Client: My target is a KaiC-like domain-containing protein from Thermoprotei: MEASIRNALQKLDKLPARSTVLIQVGSDLPILRIHASVLSFLIERGFACIYINSMRPAFDLIDRFDFYSFKAREALMSGKLAIVDVISRSVEAPEMPNTVYISSPSDLSELQLGIERALSLISAEPGKTWLVLDGLSTLLVFNSTGGVMQFLIFFIGRLRALEFYGALFLFREGLEKDLESVIKQYVDIVVEI

The starting design is a 63-residue minibinder: MEERAAARRRRARIKRFMKRFYKLLAKQIKENKKDDGDYNKRIYKRMLAFLKHLRRQYRLDEE

The predicted pose of the binder on its target:
């Protein structure tokens, strides 16, 4: 696992400007540790990051990131990281600093607006900003496949217009094959861990 | 000591919120199943795998 993460980080370090990356992770791996490694790597290199969180409440996410040696709370407080959280309000979890909350994972329009608001929570500069989407599983539970694909096309197009980098995490074999193939056609590179 | 007790309370808090999230996901997946076609069956299978992953990760079956 450590060698796989290191190899993936080396590939991220070599990406052309404004690349959108699909990062596929083995379903038996601790994906949150991998997210922490990627975010820590990017922030250490001077990037500002927006992390779109759809799998757990933000307060738990921050604690788990700290456990994996990514000081997410410090990054939030310094404006190097912002979170867009689609879960915490649905489960009435406590709020965290530098975080935009979406009322429900079923409101993709609110999510798009929330991402735009999160840009003001960091120094979002062309070529120095990453947007990281933690996965699609929650969104696919609450939205149609077509709706999620429209969101992804908008998301990737918006990143390219702003000259930002983008990352999408998926479990390997975590999506139906036809959907996965379409996503691979829209991203610039696929990295496997 | 007090740090151990605080850690236990924190883990219990996290587990309660993760149970709420799990219930929301399970409810929505059950509702999605009502509209089954062959394509929906394949997607439903992936959603169940996602639930299983979360249940295992947070040990939501029992305390």
């Amino acid at each position: 696992m450590e060698a796989s993460i290191r190899n993936a980080l080396q590939k991220l370090d070599k990406l052309p400007a404004r690349s959108t990356v699909l990062i596929q992770v083995g379903s038996d791996l601790p994906i949150l540790r991998i997210h922490a490694s990627v975010l820590s790597f990017l922030i250490e290199r001077g990037f500002a990051c927006i992390y779109i969180n759809s799998m757990r409440p933000a307060f738990d996410l921050i604690d788990r990131f700290d456990f994996y040696s990514f000081k997410a709370r410090e990054a939030l407080m310094s404006g190097k990281l912002a979170i867009v959280d689609v879960i915490s309000r649905s489960v009435e979890a406590p709020e965290m600093p530098n975080t935009v909350y979406i009322s429900s994972p079923s409101d993709l329009s609110e999510l798009q607006l929330g991402i735009e608001r999160a840009l003001s929570l960091i120094s979002a500069e062309p070529g120095k900003t990453w947007l990281v989407l933690d996965g699609l599983s929650t969104l696919l539970v609450f939205n149609s496949t077509g709706g999620v694909m429209q969101f992804l096309i908008f998301f990737i197009g918006r990143l390219r217009a702003l000259e930002f980098y983008g990352a999408l995490f998926l479990f390997r074999e975590g999506l139906e094959k036809d959907l996965e193939s379409v996503i691979k056609q829209y991203v610039d590179i696929v990295v496997e861990i | 000591m007090e740090e151990r007790a605080a850690a236990r309370r924190r883990r219990a808090r996290i587990k309660r919120f993760m149970k709420r999230f799990y219930k929301l996901l399970a409810k929505q997946i059950k509702e999605n199943k009502k509209d089954d076609g062959d394509y929906n069956k394949r997607i439903y299978k992936r959603m169940l795998a996602f639930l299983k992953h979360l249940r295992r990760q947070y040990r939501l079956d029992e305390e």

How does it sit?

Consultant: Every structure and binding effect here is computed, not measured. The binder lays two helices against the target. Along helix 1, Arg10, Ile14 and Phe17 cover the area around the target's Phe59 and Asp63, while Leu25, Gln28 and Ile29 gather around its Val141. Helix 2 reaches the target's Glu176 with Arg42, and its Arg56 and Asp60 with Tyr58.

Client: What does R20K/N32R do?

Consultant: It outperforms the start in silico and becomes the running best. Both changes lie in helix 1. Lys20 keeps the contact with the target's Val91, trading a hydrogen bond to that backbone for a salt bridge with neighbouring Glu92. Where Asn32 bonds only to the target's Val141 backbone, the longer Arg32 also reaches those of Leu140 and Asn143. Either change could supply the gain.

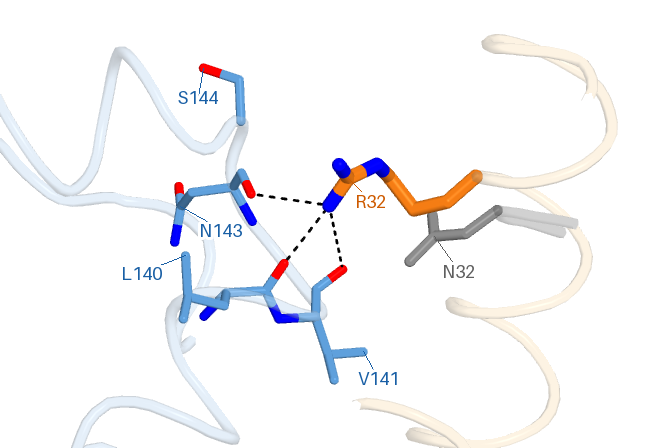
N32R, with the old side chain gray, the new one orange, and target residues Leu140, Val141, Asn143 and Ser144 blue. In every panel, a dashed line is a polar contact in that particular model; the text counts only contacts that most of the models share.

Client: And I29A/H53D?

Consultant: By the model, this design is less likely to bind than the running best. Ala29 hardly reaches the target's Val141, which Ile29 rests against. In helix 2, Asp53 loses the histidine's contact with the target's Phe171. Both changes uncover hydrophobic surface, so either may be responsible.

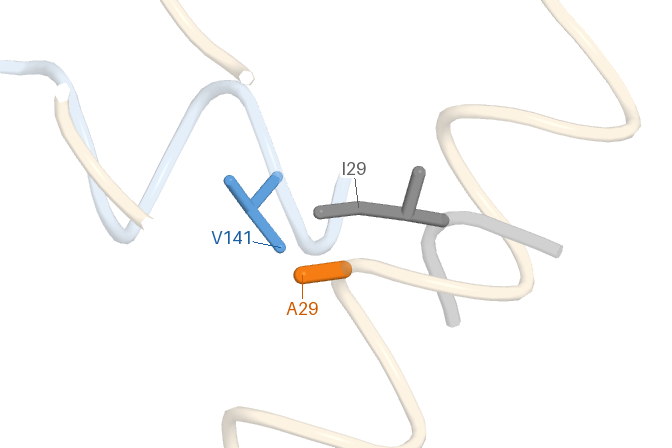
I29A beside the target's Val141.

Client: What about R46E, in helix 2?

Consultant: It underperforms in silico and is dropped. Glu46 still touches the target's Gly174 and Leu175 and adds a hydrogen bond to its Ser137, but the binder's Arg42 loses its salt bridge with the target's Glu176. A negative charge probably suits this acidic loop poorly.

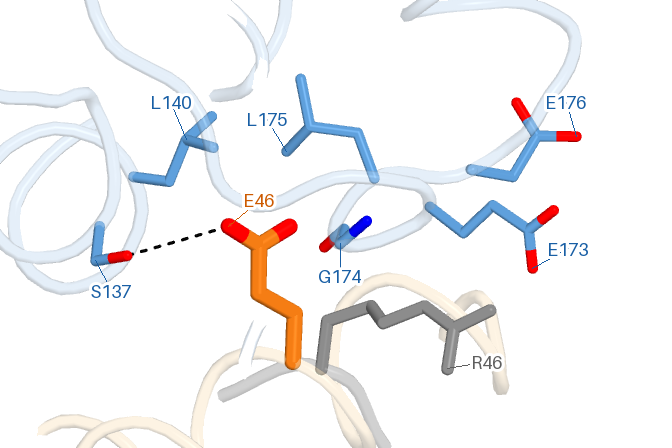
R46E with the target's Ser137 and Glu173 through Glu176.

Client: How does K20M/R46Q fare?

Consultant: The model makes it far less likely to bind. It has no reliable placement on the target, so its contacts are unknown. Lys20 and Arg46 both sit near target glutamates, and removing their positive charges may cost attraction.

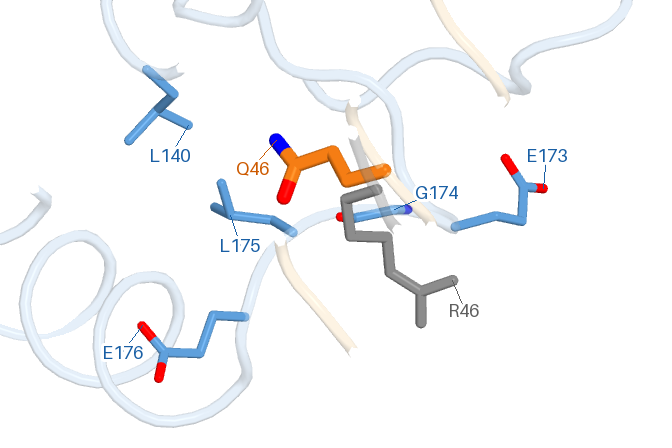
R46Q with the target's Leu140 and Glu173 through Glu176.

Client: What happens with L24H?

Consultant: It underperforms by a wide margin in silico, with no dependable bound arrangement. Leu24, on helix 1, lies against the target's Ser90, near its hydrophobic Val91 and Phe142. A rigid, more polar ring presumably fits there less well.

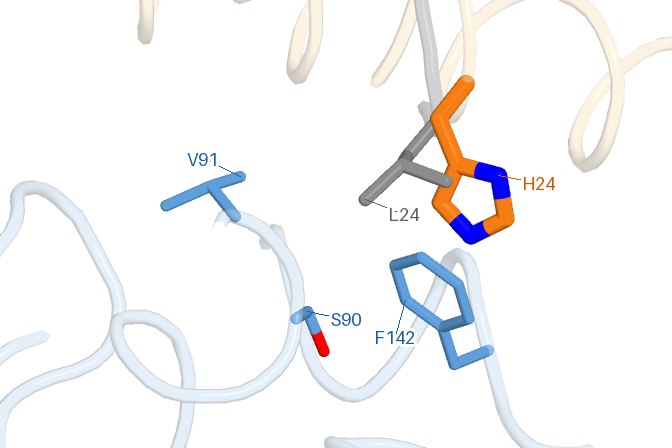
L24H, overlaid on the earlier design's pose, with the target's Ser90, Val91 and Phe142.

Client: And R32H?

Consultant: This design is much less likely to bind, by the model, and its position is uncertain. Arg32 donates hydrogen bonds to the target backbone at Leu140, Val141 and Asn143. Histidine is shorter and mostly neutral, and probably cannot span those carbonyls.

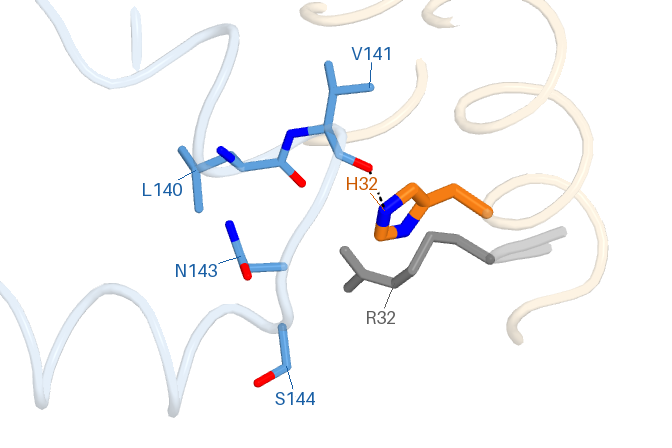
R32H beside the target's Leu140, Val141, Asn143 and Ser144.

Client: What comes of L24N/L25Q?

Consultant: In silico it greatly underperforms the running best, yielding no trustworthy complex. Leu24 covers the target's Ser90, and Leu25 its Val141 and Phe142. Polar amides are costly to bury, which may explain the result, though neither change is isolated.

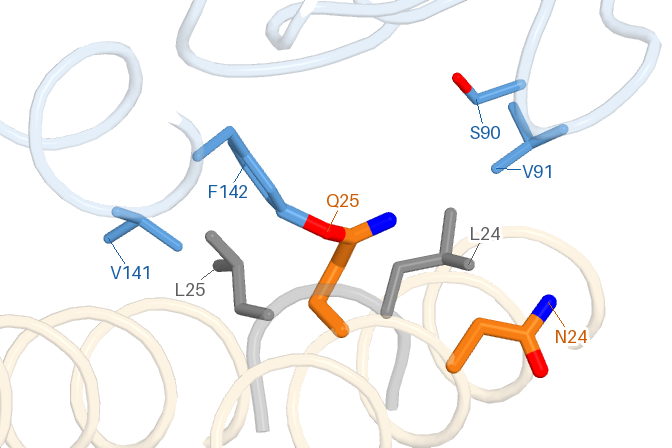
L24N/L25Q with the target's Ser90, Val91, Val141 and Phe142.

Client: How about K20F/F21Q?

Consultant: Binding becomes far less likely by the model, which cannot place the binder with confidence. Phe20 cannot form the lysine's salt bridge with the target's Glu92. Gln21 replaces a ring nestled against the target's Met55, Ile87 and Thr138 with a polar group. Either loss could matter.

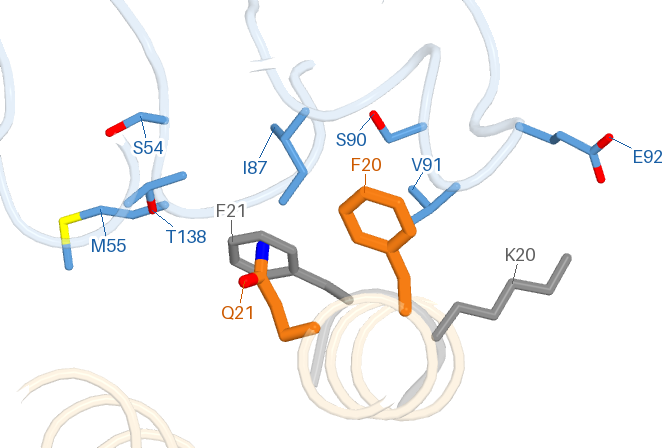
K20F/F21Q, overlaid on the earlier design's pose, with the target's Met55, Ile87, Val91, Glu92 and Thr138.

Client: And L24K/Q28F?

Consultant: It underperforms heavily in silico, and no clear docking emerges. Lys24 puts a charge where leucine meets the target's Ser90, while Phe28 adds bulk where glutamine fits against its Val141 and Phe142. The result is consistent with position 24 favoring a nonpolar side chain, but Phe28 may contribute.

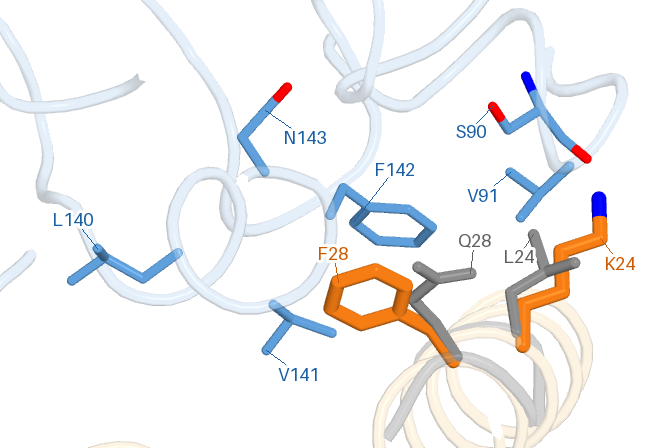
L24K/Q28F, overlaid on the earlier design's pose, with the target's Ser90, Val141 and Phe142.

Client: What does K20D do alone?

Consultant: By the model, it leaves the design far less likely to bind, with its placement unresolved. Lys20 leans on the target's Val91 and pairs with its Glu92. The short, negative aspartate would offer less contact and probably repel that glutamate.

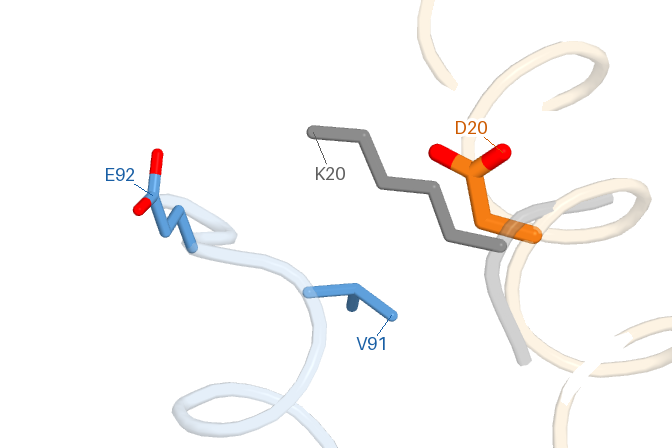
K20D beside the target's Val91 and Glu92.

Client: What about R10F, early in helix 1?

Consultant: This design outperforms the running best in silico and replaces it. Arg10 forms a salt bridge with the target's Asp63; Phe10 gives that up but touches both Asp63 and nearby Phe59. In helix 2, Phe50, His53 and Leu54 gain contacts, while Tyr58 loses its hydrogen bonds. The added packing seems to outweigh the lost polar bonds.

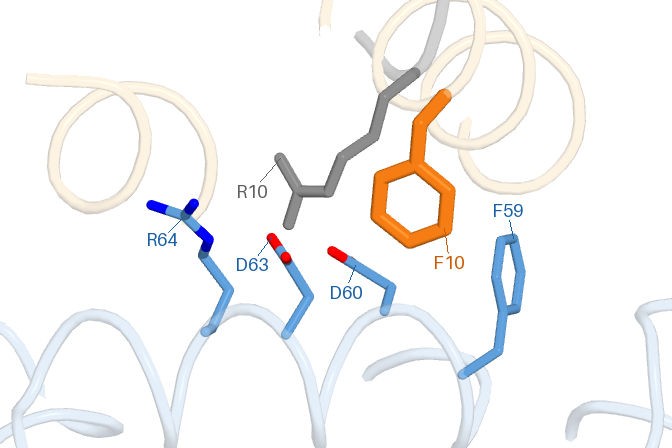
R10F with the target's Phe59, Asp60, Asp63 and Arg64.

Client: And Y58F/E62Y, at the end of helix 2?

Consultant: The design is more likely to bind, by the model, so both changes carry forward. Tyr58 by now only grazes the target's Arg56 and Asp60, and Phe58 just brushes that arginine. Glu62 has no stable partner, whereas Tyr62 hydrogen-bonds to the target's Asp60 and lies against its Arg64. That suggests a useful new foothold, though the two changes are not separated.

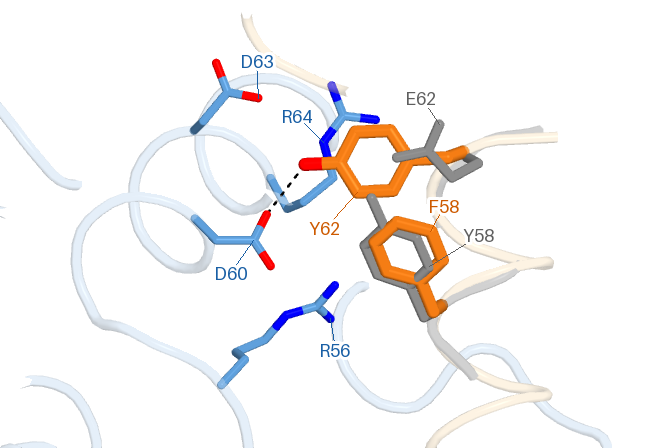
Y58F/E62Y with the target's Arg56, Asp60, Asp63 and Arg64.

Client: How does F17K/H53M compare?

Consultant: It performs about equally in silico, so the running best stays. Lys17 keeps most of the phenylalanine's contacts, losing the target's Pro94 but bonding to its backbone at Val91 and Glu92. Met53 retains the target's Phe171 while letting go of its Ser27 and Ile31. Gains and losses may cancel.

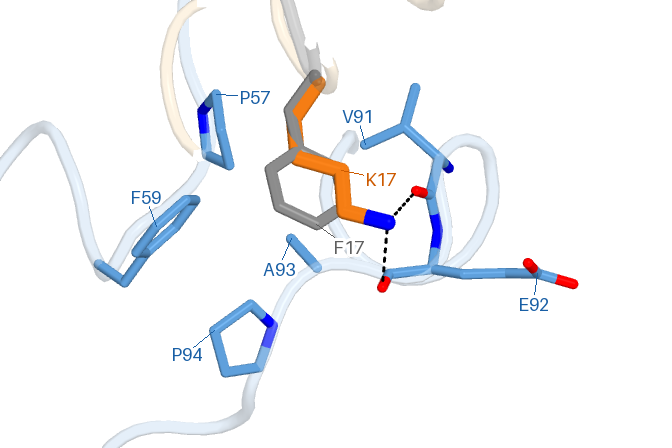
F17K with the target's Phe59 and Val91 through Pro94.

Client: What about I14A/F21W?

Consultant: It outperforms in silico, becoming the new running best. Ala14 touches the target's Phe59 and Asp60, as isoleucine does. Trp21 keeps the target's Ile87 and Thr138 and leaves its Met55 for Val91 and Phe142. The binder's Gln28 also gains a hydrogen bond to the target's Val141 backbone. The larger ring plausibly bridges two hydrophobic patches, but Ala14 may share the credit.

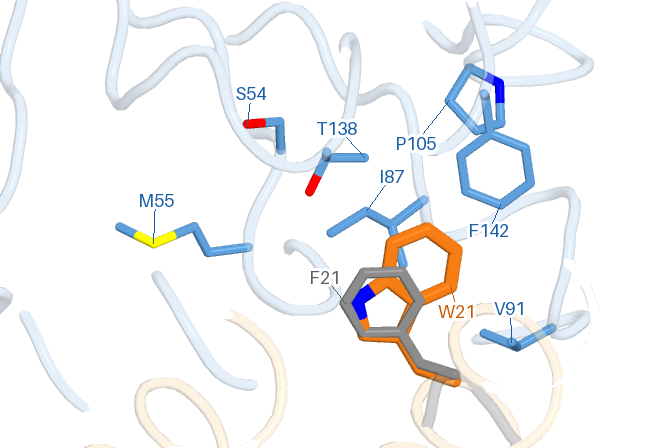
F21W among the target's Met55, Ile87, Val91, Thr138 and Phe142.

Client: And R32H/D61Y?

Consultant: The model rates it far less likely to bind. Of the arginine's backbone partners on the target, His32 keeps only Val141. Asp61 forms a salt bridge with the target's Arg56 and hydrogen bonds with its Arg64 and Tyr68; Tyr61 merely rests against Arg64. Since R32H is already damaging alone, the cost of D61Y is uncertain.

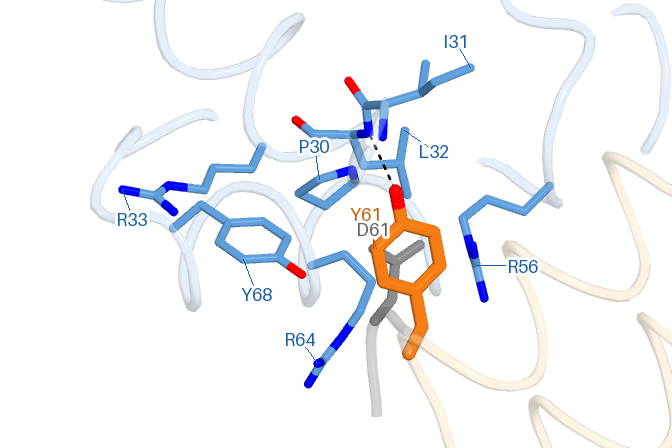
D61Y with the target's Leu32, Arg56, Arg64 and Tyr68.

Client: What does M47I do, in helix 2?

Consultant: It underperforms the running best in silico. Both side chains touch the target's Val141, so the direct contacts do not explain this. The binder's Gln28 loses its bond to that valine's backbone, perhaps because branched isoleucine shifts the fit.

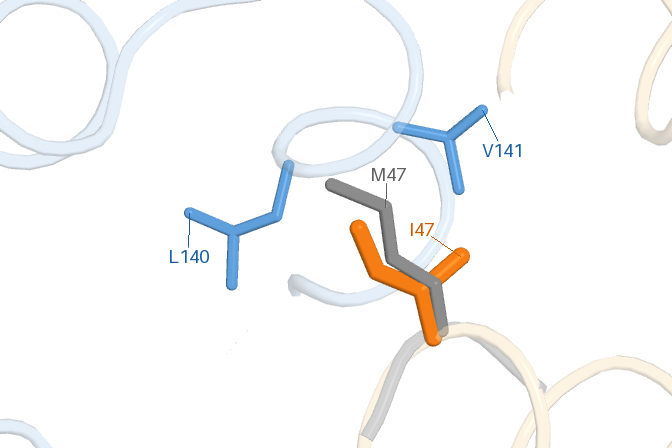
M47I beside the target's Leu140 and Val141.

Client: Which design is best overall?

Consultant: The one carrying R10F/I14A/R20K/F21W/N32R/Y58F/E62Y. By the model it is far more likely to bind than the start, and its interface is predicted with confidence.

Its sequence is: MEERAAARRFRARAKRFMKKWYKLLAKQIKERKKDDGDYNKRIYKRMLAFLKHLRRQFRLDYE

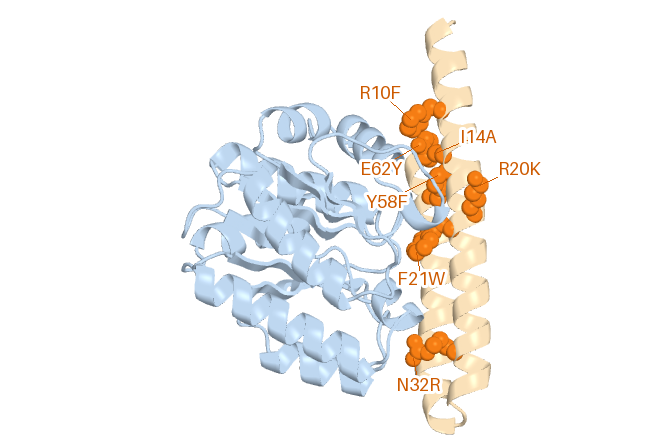
The final complex, with the target pale blue, the binder pale orange, and side chains that differ from the start as orange spheres.

Client: So what does this target want from a binder?

Consultant: The predictions favor a hydrophobic face over the target's Ile87, Ser90, Val91, Val141 and Phe142. The binder supplies it with a large aromatic at 21, leucines at 24 and 25, isoleucine at 29 and flexible methionine at 47. An aromatic at 10 extends the coverage to the target's Phe59, while position 17 appears more tolerant.

Around that face, they favor matched polar groups: arginine at 32 for the target's backbone carbonyls, and positive side chains at 20, 42 and 46 near its acidic loops. At the binder's end, Asp61 and Tyr62 engage the target's Arg56, Asp60 and Arg64. Several of these preferences rest only on paired changes or modelled contacts.

The single changes show most clearly what to avoid: acids at 20 or 46, histidine at 24 or 32, and isoleucine at 47. The paired ones also argue against polar side chains at 21 or 25 and against shrinking 29.